Substitutions in a minibinder designed against a Vibrio ishigakensis TraR/DksA family regulator

The target was a TraR/DksA family transcriptional regulator from Vibrio ishigakensis. Its binding site was a largely helical surface on which hydrophobic side chains were interspersed with polar and charged ones.

Target sequence: MTMRAHPDAELMSTEVETISNSLLSLKEEIDAQNSVHLANAMKKYDCSLTDFADAASQSEQSYKSLILLNNNKEKLRLVERAIAKLKKGTYGVSELTGMPIPFERLKLVPWATTCIND

Starting binder, 92 residues: DDDDDDDESDEERLLRAFEKLVEAIFGVFADAEDPAVKRAISEAKKALKEAKKEGLSEKTLEKFKKALKRLLKVLFKYYKKEQKDKKDDEDV

A model of the two together, with the target as the first chain:
Amino acid sequence: MTMRAHPDAELMSTEVETISNSLLSLKEEIDAQNSVHLANAMKKYDCSLTDFADAASQSEQSYKSLILLNNNKEKLRLVERAIAKLKKGTYGVSELTGMPIPFERLKLVPWATTCIND
Amino acid sequence: DDDDDDDESDEERLLRAFEKLVEAIFGVFADAEDPAVKRAISEAKKALKEAKKEGLSEKTLEKFKKALKRLLKVLFKYYKKEQKDKKDDEDV
Repeated sequence: MTMRAHPDAELMSTEVETISNSLLSLKEEIDAQNSVHLANAMKKYDCSLTDFADAASQSEQSYKSLILLNNNKEKLRLVERAIAKLKKGTYGVSELTGMPIPFERLKLVPWATTCIND
Repeated sequence: DDDDDDDESDEERLLRAFEKLVEAIFGVFADAEDPAVKRAISEAKKALKEAKKEGLSEKTLEKFKKALKRLLKVLFKYYKKEQKDKKDDEDV
């Protein structure tokens, strides 16, 4: 459970701790949201040939819940990748240039992989 | 998205809702490597294709409902398993 920045990053240990806590909190929030969305999508289906409109409505509600899950998919992936970088000690440098990503950017967007002008 | 046809029958509307639902499930778990998830998606798509070709009947509706229920249960189990594996997989 050692969280560390890339040796070339310009991040103090207190800044790494702030970013790590933010990412872990965000991951937990997204996981909780997705659990609710999945549970809502799992509502029972009970339809018959005599009530296609009700069956369509049930299907539409499940669809909406799954769309919300899908909307979180990319963000969760980015957050998890950032956490993995912290565990490996590769966090805090641009994937395009290798230059340090400013803490001010990482404070607001801790899953950023590039500097703003990359 | 096409002709803004508001004359769609309840049967057509239900089949469209089923198609969108299966597509949404596939999109959420497209990268799943679990064979059970892949099989459940395939079974649901097959049942939907049969219902679209033959129309909704007691037989085709029941096949799709069973396939869909199984798919949702498999995906729920997969999601819970993946959350636990991510917590236990601290060596990456």

At the outset, binder helix 1 ran along the target from F52 to K73, while helix 3 met target L38, M42 and Y45. Each design was made from the best one so far, called the reference, and compared with it. All structures and outcomes came from computational prediction, and none was measured in an experiment.

E58D/K73S/E90K altered binder helix 3, where E58 had no stable target contact, K73 grazed target M42 and E90 grazed target K87. Predicted binding was essentially unchanged, and the starting design remained the reference. D58 brushed target L49, S73 still brushed M42, and K90 had no steady partner. These residues probably contributed little in either form.

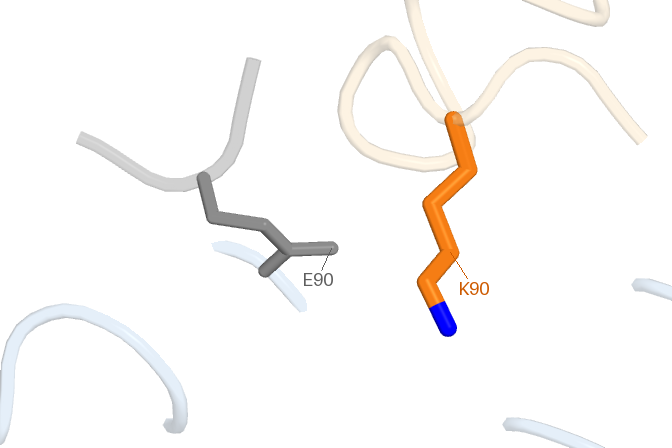
E90K, with the old binder laid onto the new pose and no target residue close enough to draw; in close-ups the old side chain is gray, the new one orange and target residues blue. Throughout, dashed lines are the polar contacts of just the one model drawn; the text counts only contacts that most of the models share.

Y79M replaced a helix 3 tyrosine that lay against target N34 and L38 and hydrogen-bonded to the backbone of target D31. The design was a better predicted binder and became the reference. M79 gave up the hydrogen bond but contacted target N34, S35 and L38, and binder L21 gained contact with target L66. A flexible methionine may have fitted this helical surface more closely than a rigid ring.

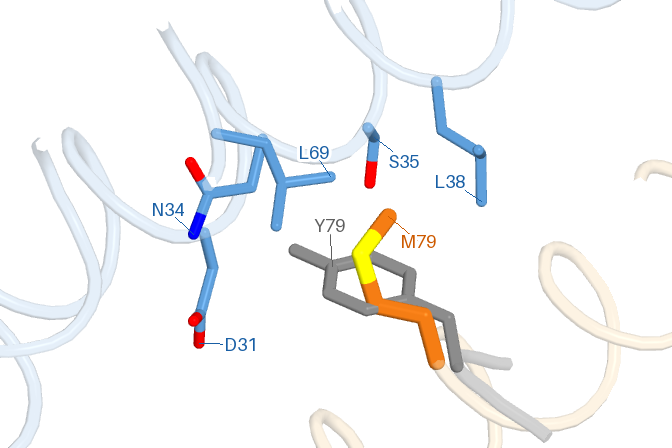
Y79M beside target D31, N34, S35, L38 and L69.

L75Y changed a helix 3 leucine that only grazed target L38. The result was a far poorer predicted binder and was discarded. The complex could not be modelled with confidence, so its contacts were unknown. One possibility is that the larger tyrosine lacked room and disturbed the seating of the helix.

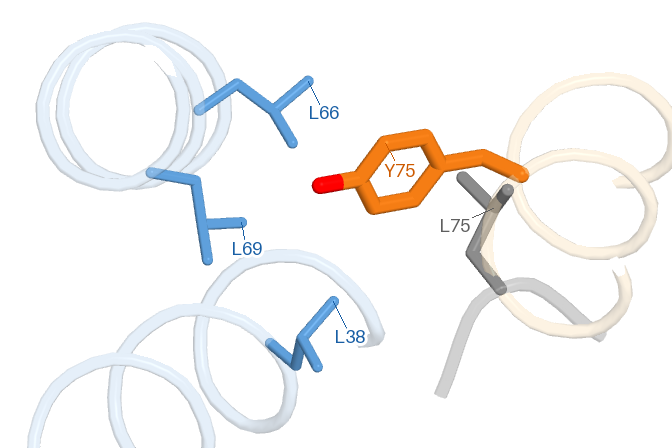
L75Y with target L38, L66 and L69.

V28D placed a carboxylate in helix 1, where valine rested against target N70 and its backbone hydrogen-bonded to target K73. This too was a far poorer predicted binder, and the reference stood. No reliable pose emerged. Charge near the target's hydrophobic L66 and L69 was probably unfavorable, since aspartate is costly to remove from water.

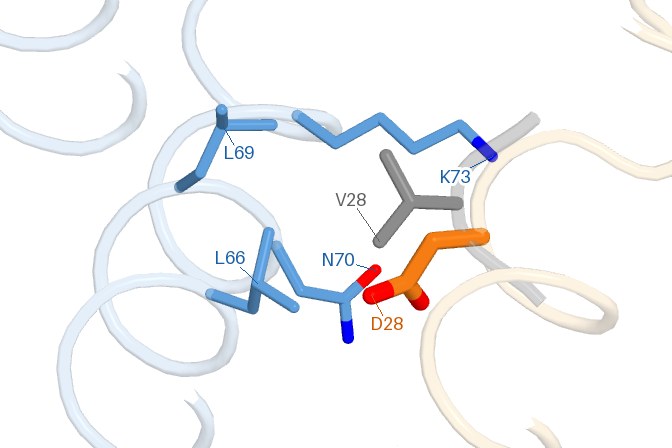
V28D, with the variant laid onto the earlier design's pose, near target L66, L69, N70 and K73.

In E11Q/F18R/Q83K, the original E11 touched target F52 and F18 touched target S59, while Q83 lay against target D31 and hydrogen-bonded to its backbone and to target S35. The combination was a poorer predicted binder and was dropped. Q11 kept its contact, R18 only skimmed target Y45, A55 and S59, and K83 had no stable partner. Loss of the aromatic packing or of the glutamine's hydrogen bonds could have been responsible, but the effects were not separated.

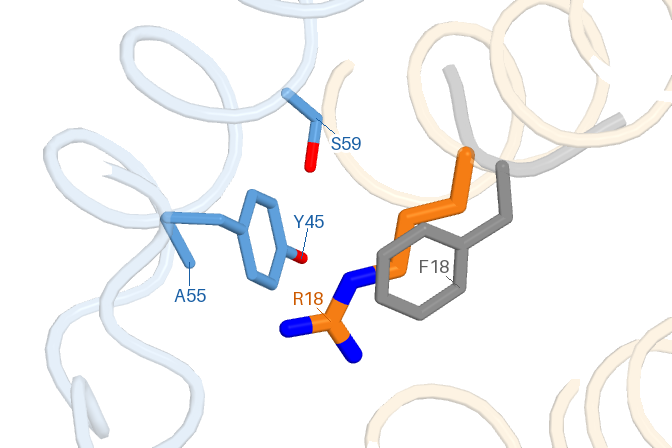
F18R with target Y45, A55 and S59.

E11D/L21K/D88L involved E11, next to target F52; L21, nestled among target Y45, S62, Y63 and L66; and D88, which had no steady contact. A far poorer predicted binder resulted, and it was set aside. The model could not place it with confidence. Burying a lysine charge at position 21 was a plausible cause, although the other substitutions could not be excluded.

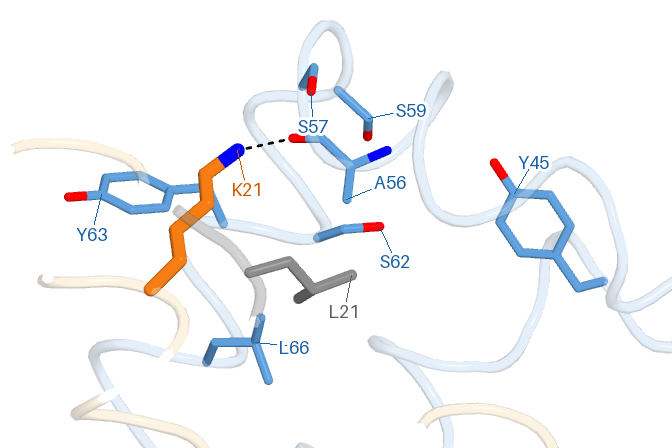
L21K among target Y45, A56, S57, S59, S62, Y63 and L66.

K69E reversed the charge of a helix 3 residue that lightly touched target Y45. Predicted binding stayed about level, and the reference was retained. E69 made no persistent target contact, suggesting that the lysine's glancing interaction had mattered little.

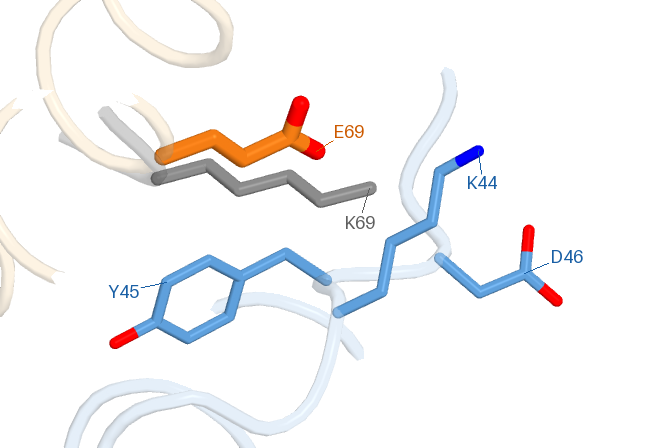
K69E near target K44, Y45 and D46.

L56N/Q83K/D89E changed a loop leucine lying against target F52, the glutamine that hydrogen-bonded to target D31 and S35, and an aspartate with no stable partner. The design was a poorer predicted binder and was not kept. N56 only grazed F52, and neither K83 nor E89 engaged the target steadily. Both designs containing Q83K had thus lost ground, consistent with a useful role for the glutamine, though reduced hydrophobic cover of F52 could also explain this result.

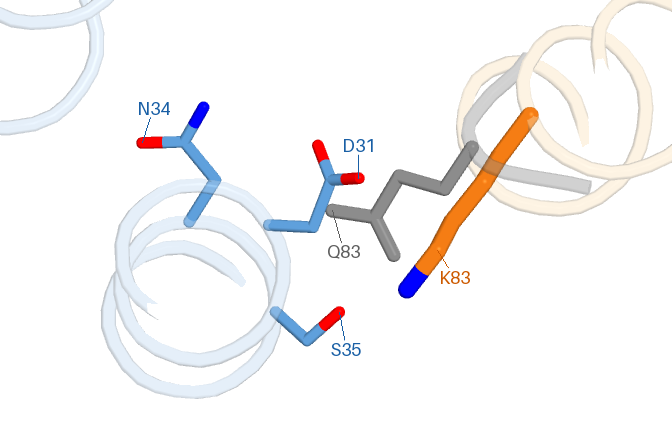
Q83K with target D31, N34 and S35.

L72F put an aromatic ring in place of a helix 3 leucine that contacted target M42. This gave a better predicted binder, which became the new reference. F72 reached target L38 and A41 as well as M42. The broad ring apparently covered a hydrophobic patch that leucine had only partly occupied.

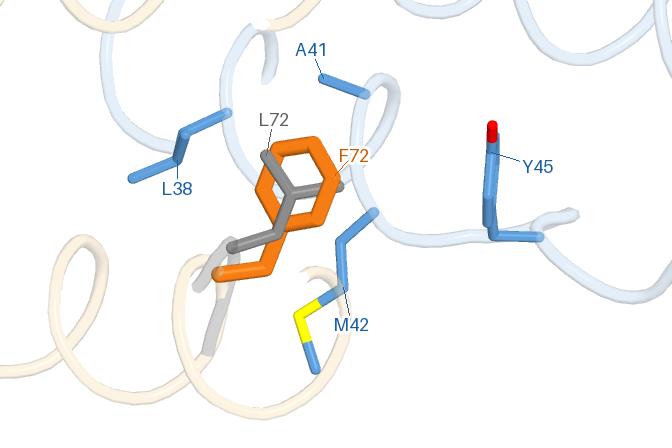
L72F with target L38, A41, M42 and Y45.

One helical turn away, L68E replaced a leucine resting on target Y45. It was a poorer predicted binder and was not adopted. E68 lost the tyrosine contact and merely brushed target S59. Helix 1 contacts also changed: some formed, but binder F18 left target S59 and binder L21 left target L66. A carboxylate was probably a poor substitute for a nonpolar surface against the Y45 ring.

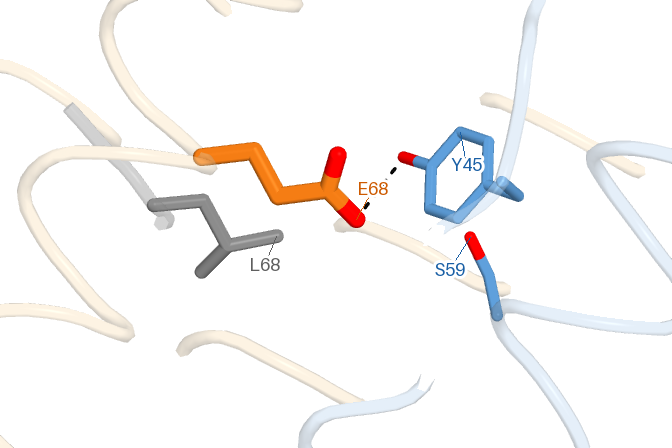
L68E with target Y45 and S59.

D89L, near the binder's C terminus, changed an aspartate in marginal contact with target K87. The design was a comparable predicted binder, so the reference did not change. The backbone of L89 hydrogen-bonded to K87, while binder K65 lost a hydrogen bond to the backbone of target C47. Side-chain identity seemed unimportant at this peripheral position.

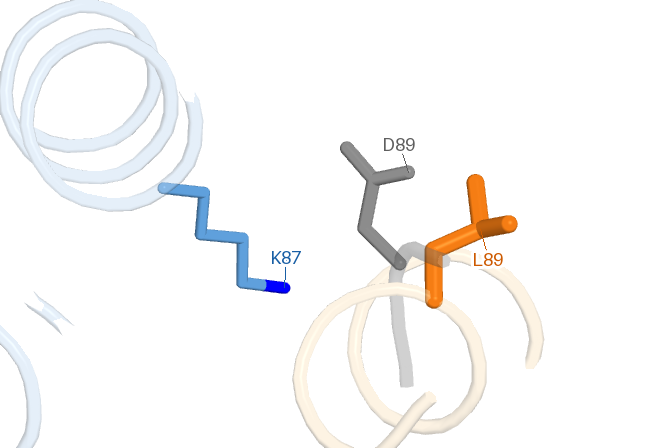
D89L beside target K87.

L21Q introduced an amide where the helix 1 leucine contacted target Y45, S62 and L66. Predicted binding was neither clearly better nor poorer, and leucine was kept. Q21 hydrogen-bonded to target Y45, S59 and S62. These hydroxyl groups probably compensated for burying a neutral polar side chain, so the position did not appear to require a hydrophobic one.

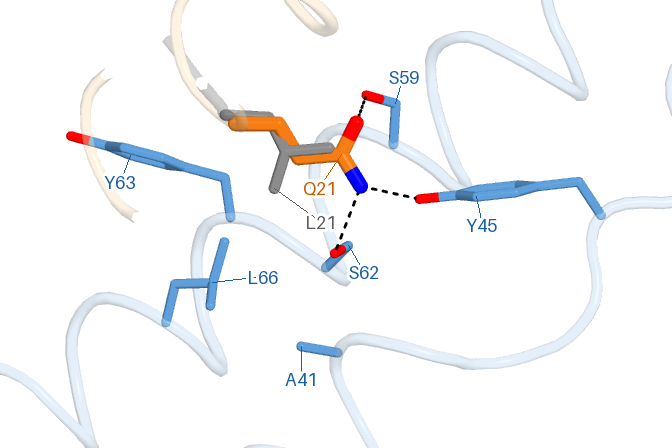
L21Q among target A41, Y45, S59, S62, Y63 and L66.

A24I/V28I/K65T altered both contacting helices. A24 had touched target Y63 and L66, V28 had touched target N70, and K65 had formed a salt bridge with target D46 and a hydrogen bond to the backbone of target C47. The design was a better predicted binder, and all three substitutions entered the reference. I24 added contacts with target I67 and N70, and I28 added target L66 and L69 while keeping the backbone hydrogen bond to target K73. T65 exchanged the lysine's polar interactions for contact with target Y45. Fuller hydrophobic coverage was a likely explanation, but no single substitution could be credited.

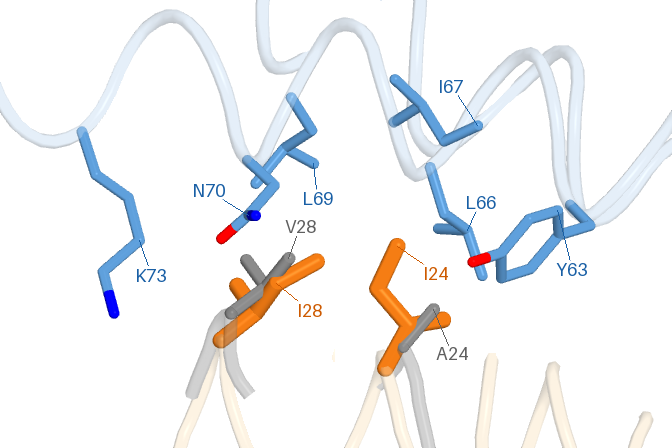
V28I and A24I with target Y63, L66, I67, L69, N70 and K73.

A17Y enlarged a helix 1 residue that skimmed target A56, S59 and E60. The variant was a similar predicted binder and was not carried forward. Y17 lay against target S59, E60 and Y63 and hydrogen-bonded to E60. However, binder F18 lost target S59 and binder I28 lost target L66, which may have offset the gains.

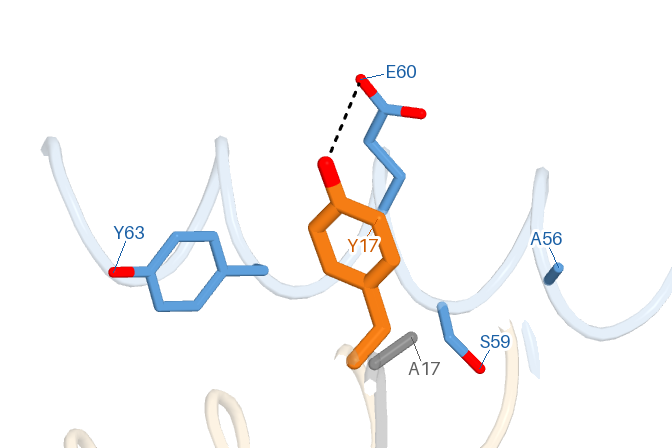
A17Y with target A56, S59, E60 and Y63.

L14D changed the helix 1 leucine that covered target F52, A55 and A56. The outcome was a poorer predicted binder, leaving the reference in place. D14 retained only the A56 contact, and binder D10 and E11 also lost touch with F52. The short, charged side chain was probably ill suited to this nonpolar patch.

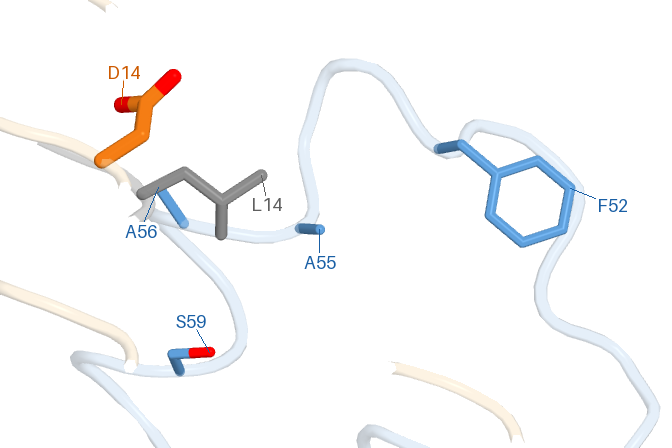
L14D with target F52, A55, A56 and S59.

L14I/L56V/E90D made conservative changes to that same leucine, to L56 beside target F52, and to E90, which contacted target K27, I83 and K87 and formed a salt bridge with K27. Predicted binding was much the same, and the reference was kept. I14 and V56 preserved the leucines' contacts, while D90 formed salt bridges with target K27 and K87. Binder D10 and E11 again lost F52, this time without a net penalty, suggesting that the hydrophobic side chains mattered more there.

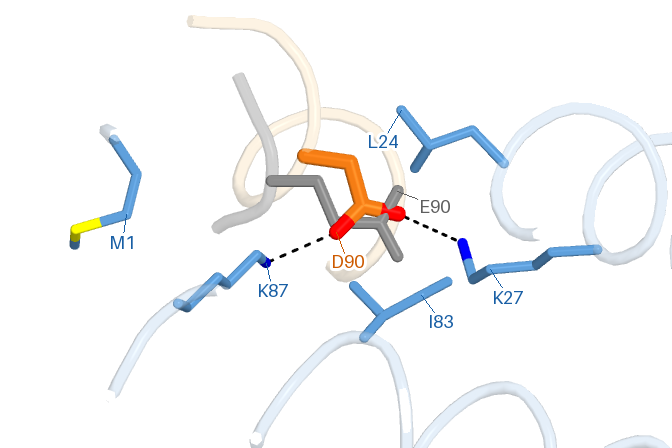
E90D with target M1, L24, K27, I83 and K87.

E90A removed the glutamate's carboxylate, the partner of target K27 in that salt bridge. The design was an equivalent predicted binder and did not replace the reference. A90 only brushed target M1 and K87. The salt bridge apparently added little, as is common for charge pairs exposed to water.

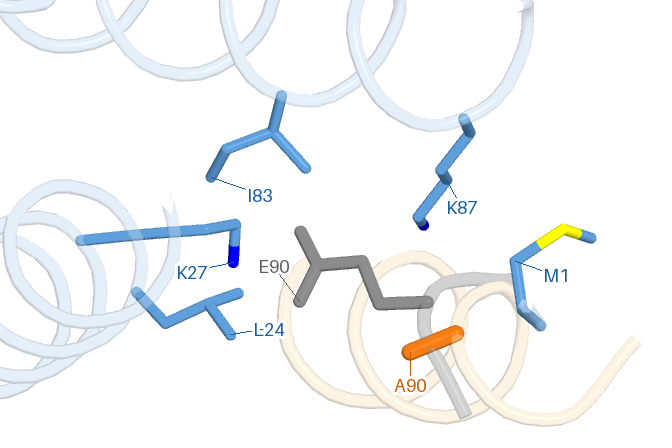
E90A with target M1, L24, K27, I83 and K87.

I25F substituted a ring for the helix 1 isoleucine touching target L66. A poorer predicted binder emerged, and isoleucine was retained. F25 still contacted L66 but found no new partner. Elsewhere some contacts formed and others were lost, including those of binder F18 with target S59 and binder F76 with target S35. The extra bulk may have shifted the helices, although the contacts gave no clear explanation.

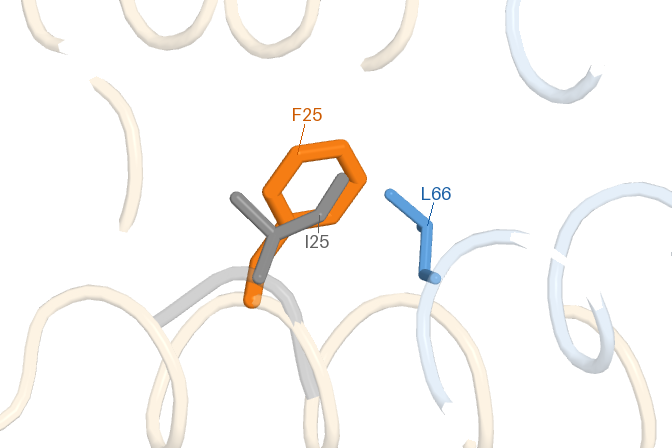
I25F beside target L66.

L75A shortened the helix 3 leucine that grazed target L38. Predicted binding did not change appreciably, and the reference stood. A75 maintained the same faint contact. Taken with L75Y, this suggested a position that contributed little directly but had limited room for a large ring.

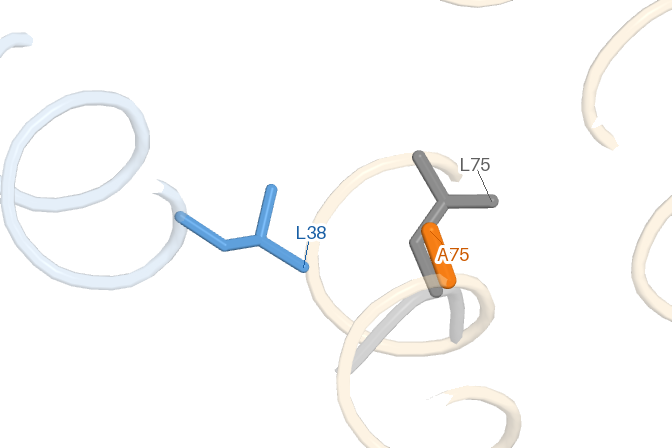
L75A beside target L38.

The best design overall was the reference carrying A24I/V28I/K65T/L72F/Y79M. It was a far better predicted binder than the starting design, and its interface was modelled with confidence.

Final sequence: DDDDDDDESDEERLLRAFEKLVEIIFGIFADAEDPAVKRAISEAKKALKEAKKEGLSEKTLEKFTKALKRLFKVLFKYMKKEQKDKKDDEDV

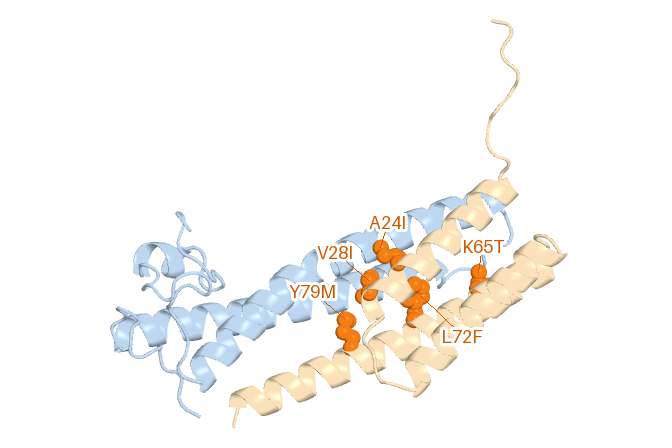
The final complex, with the target in pale blue, the binder in pale orange and side chains that differ from the start as orange spheres.

Overall, the predictions favored close hydrophobic coverage of the target. On helix 3, they favored phenylalanine at binder position 72 over target L38, A41 and M42, methionine at 79 against target N34, S35 and L38, and leucine at 68 on target Y45. On helix 1, they favored leucine or isoleucine at 14 over target F52, A55 and A56, and isoleucine at 25 against target L66. Isoleucines at 24 and 28, spanning target Y63 to N70, were favored as a set with threonine at 65. Position 21 accepted leucine or a hydrogen-bonding glutamine. Evidence for keeping F18, Q83 and an aliphatic residue at 56 came only from combined substitutions.

The predictions disfavored acidic side chains at binder positions 14, 28 and 68, tyrosine at 75, phenylalanine at 25 and, less certainly, lysine at 21. Changing the charge at 69, 89 or 90 made little difference, so the modelled preference lay chiefly with nonpolar side chains sized to fit the central contact surface.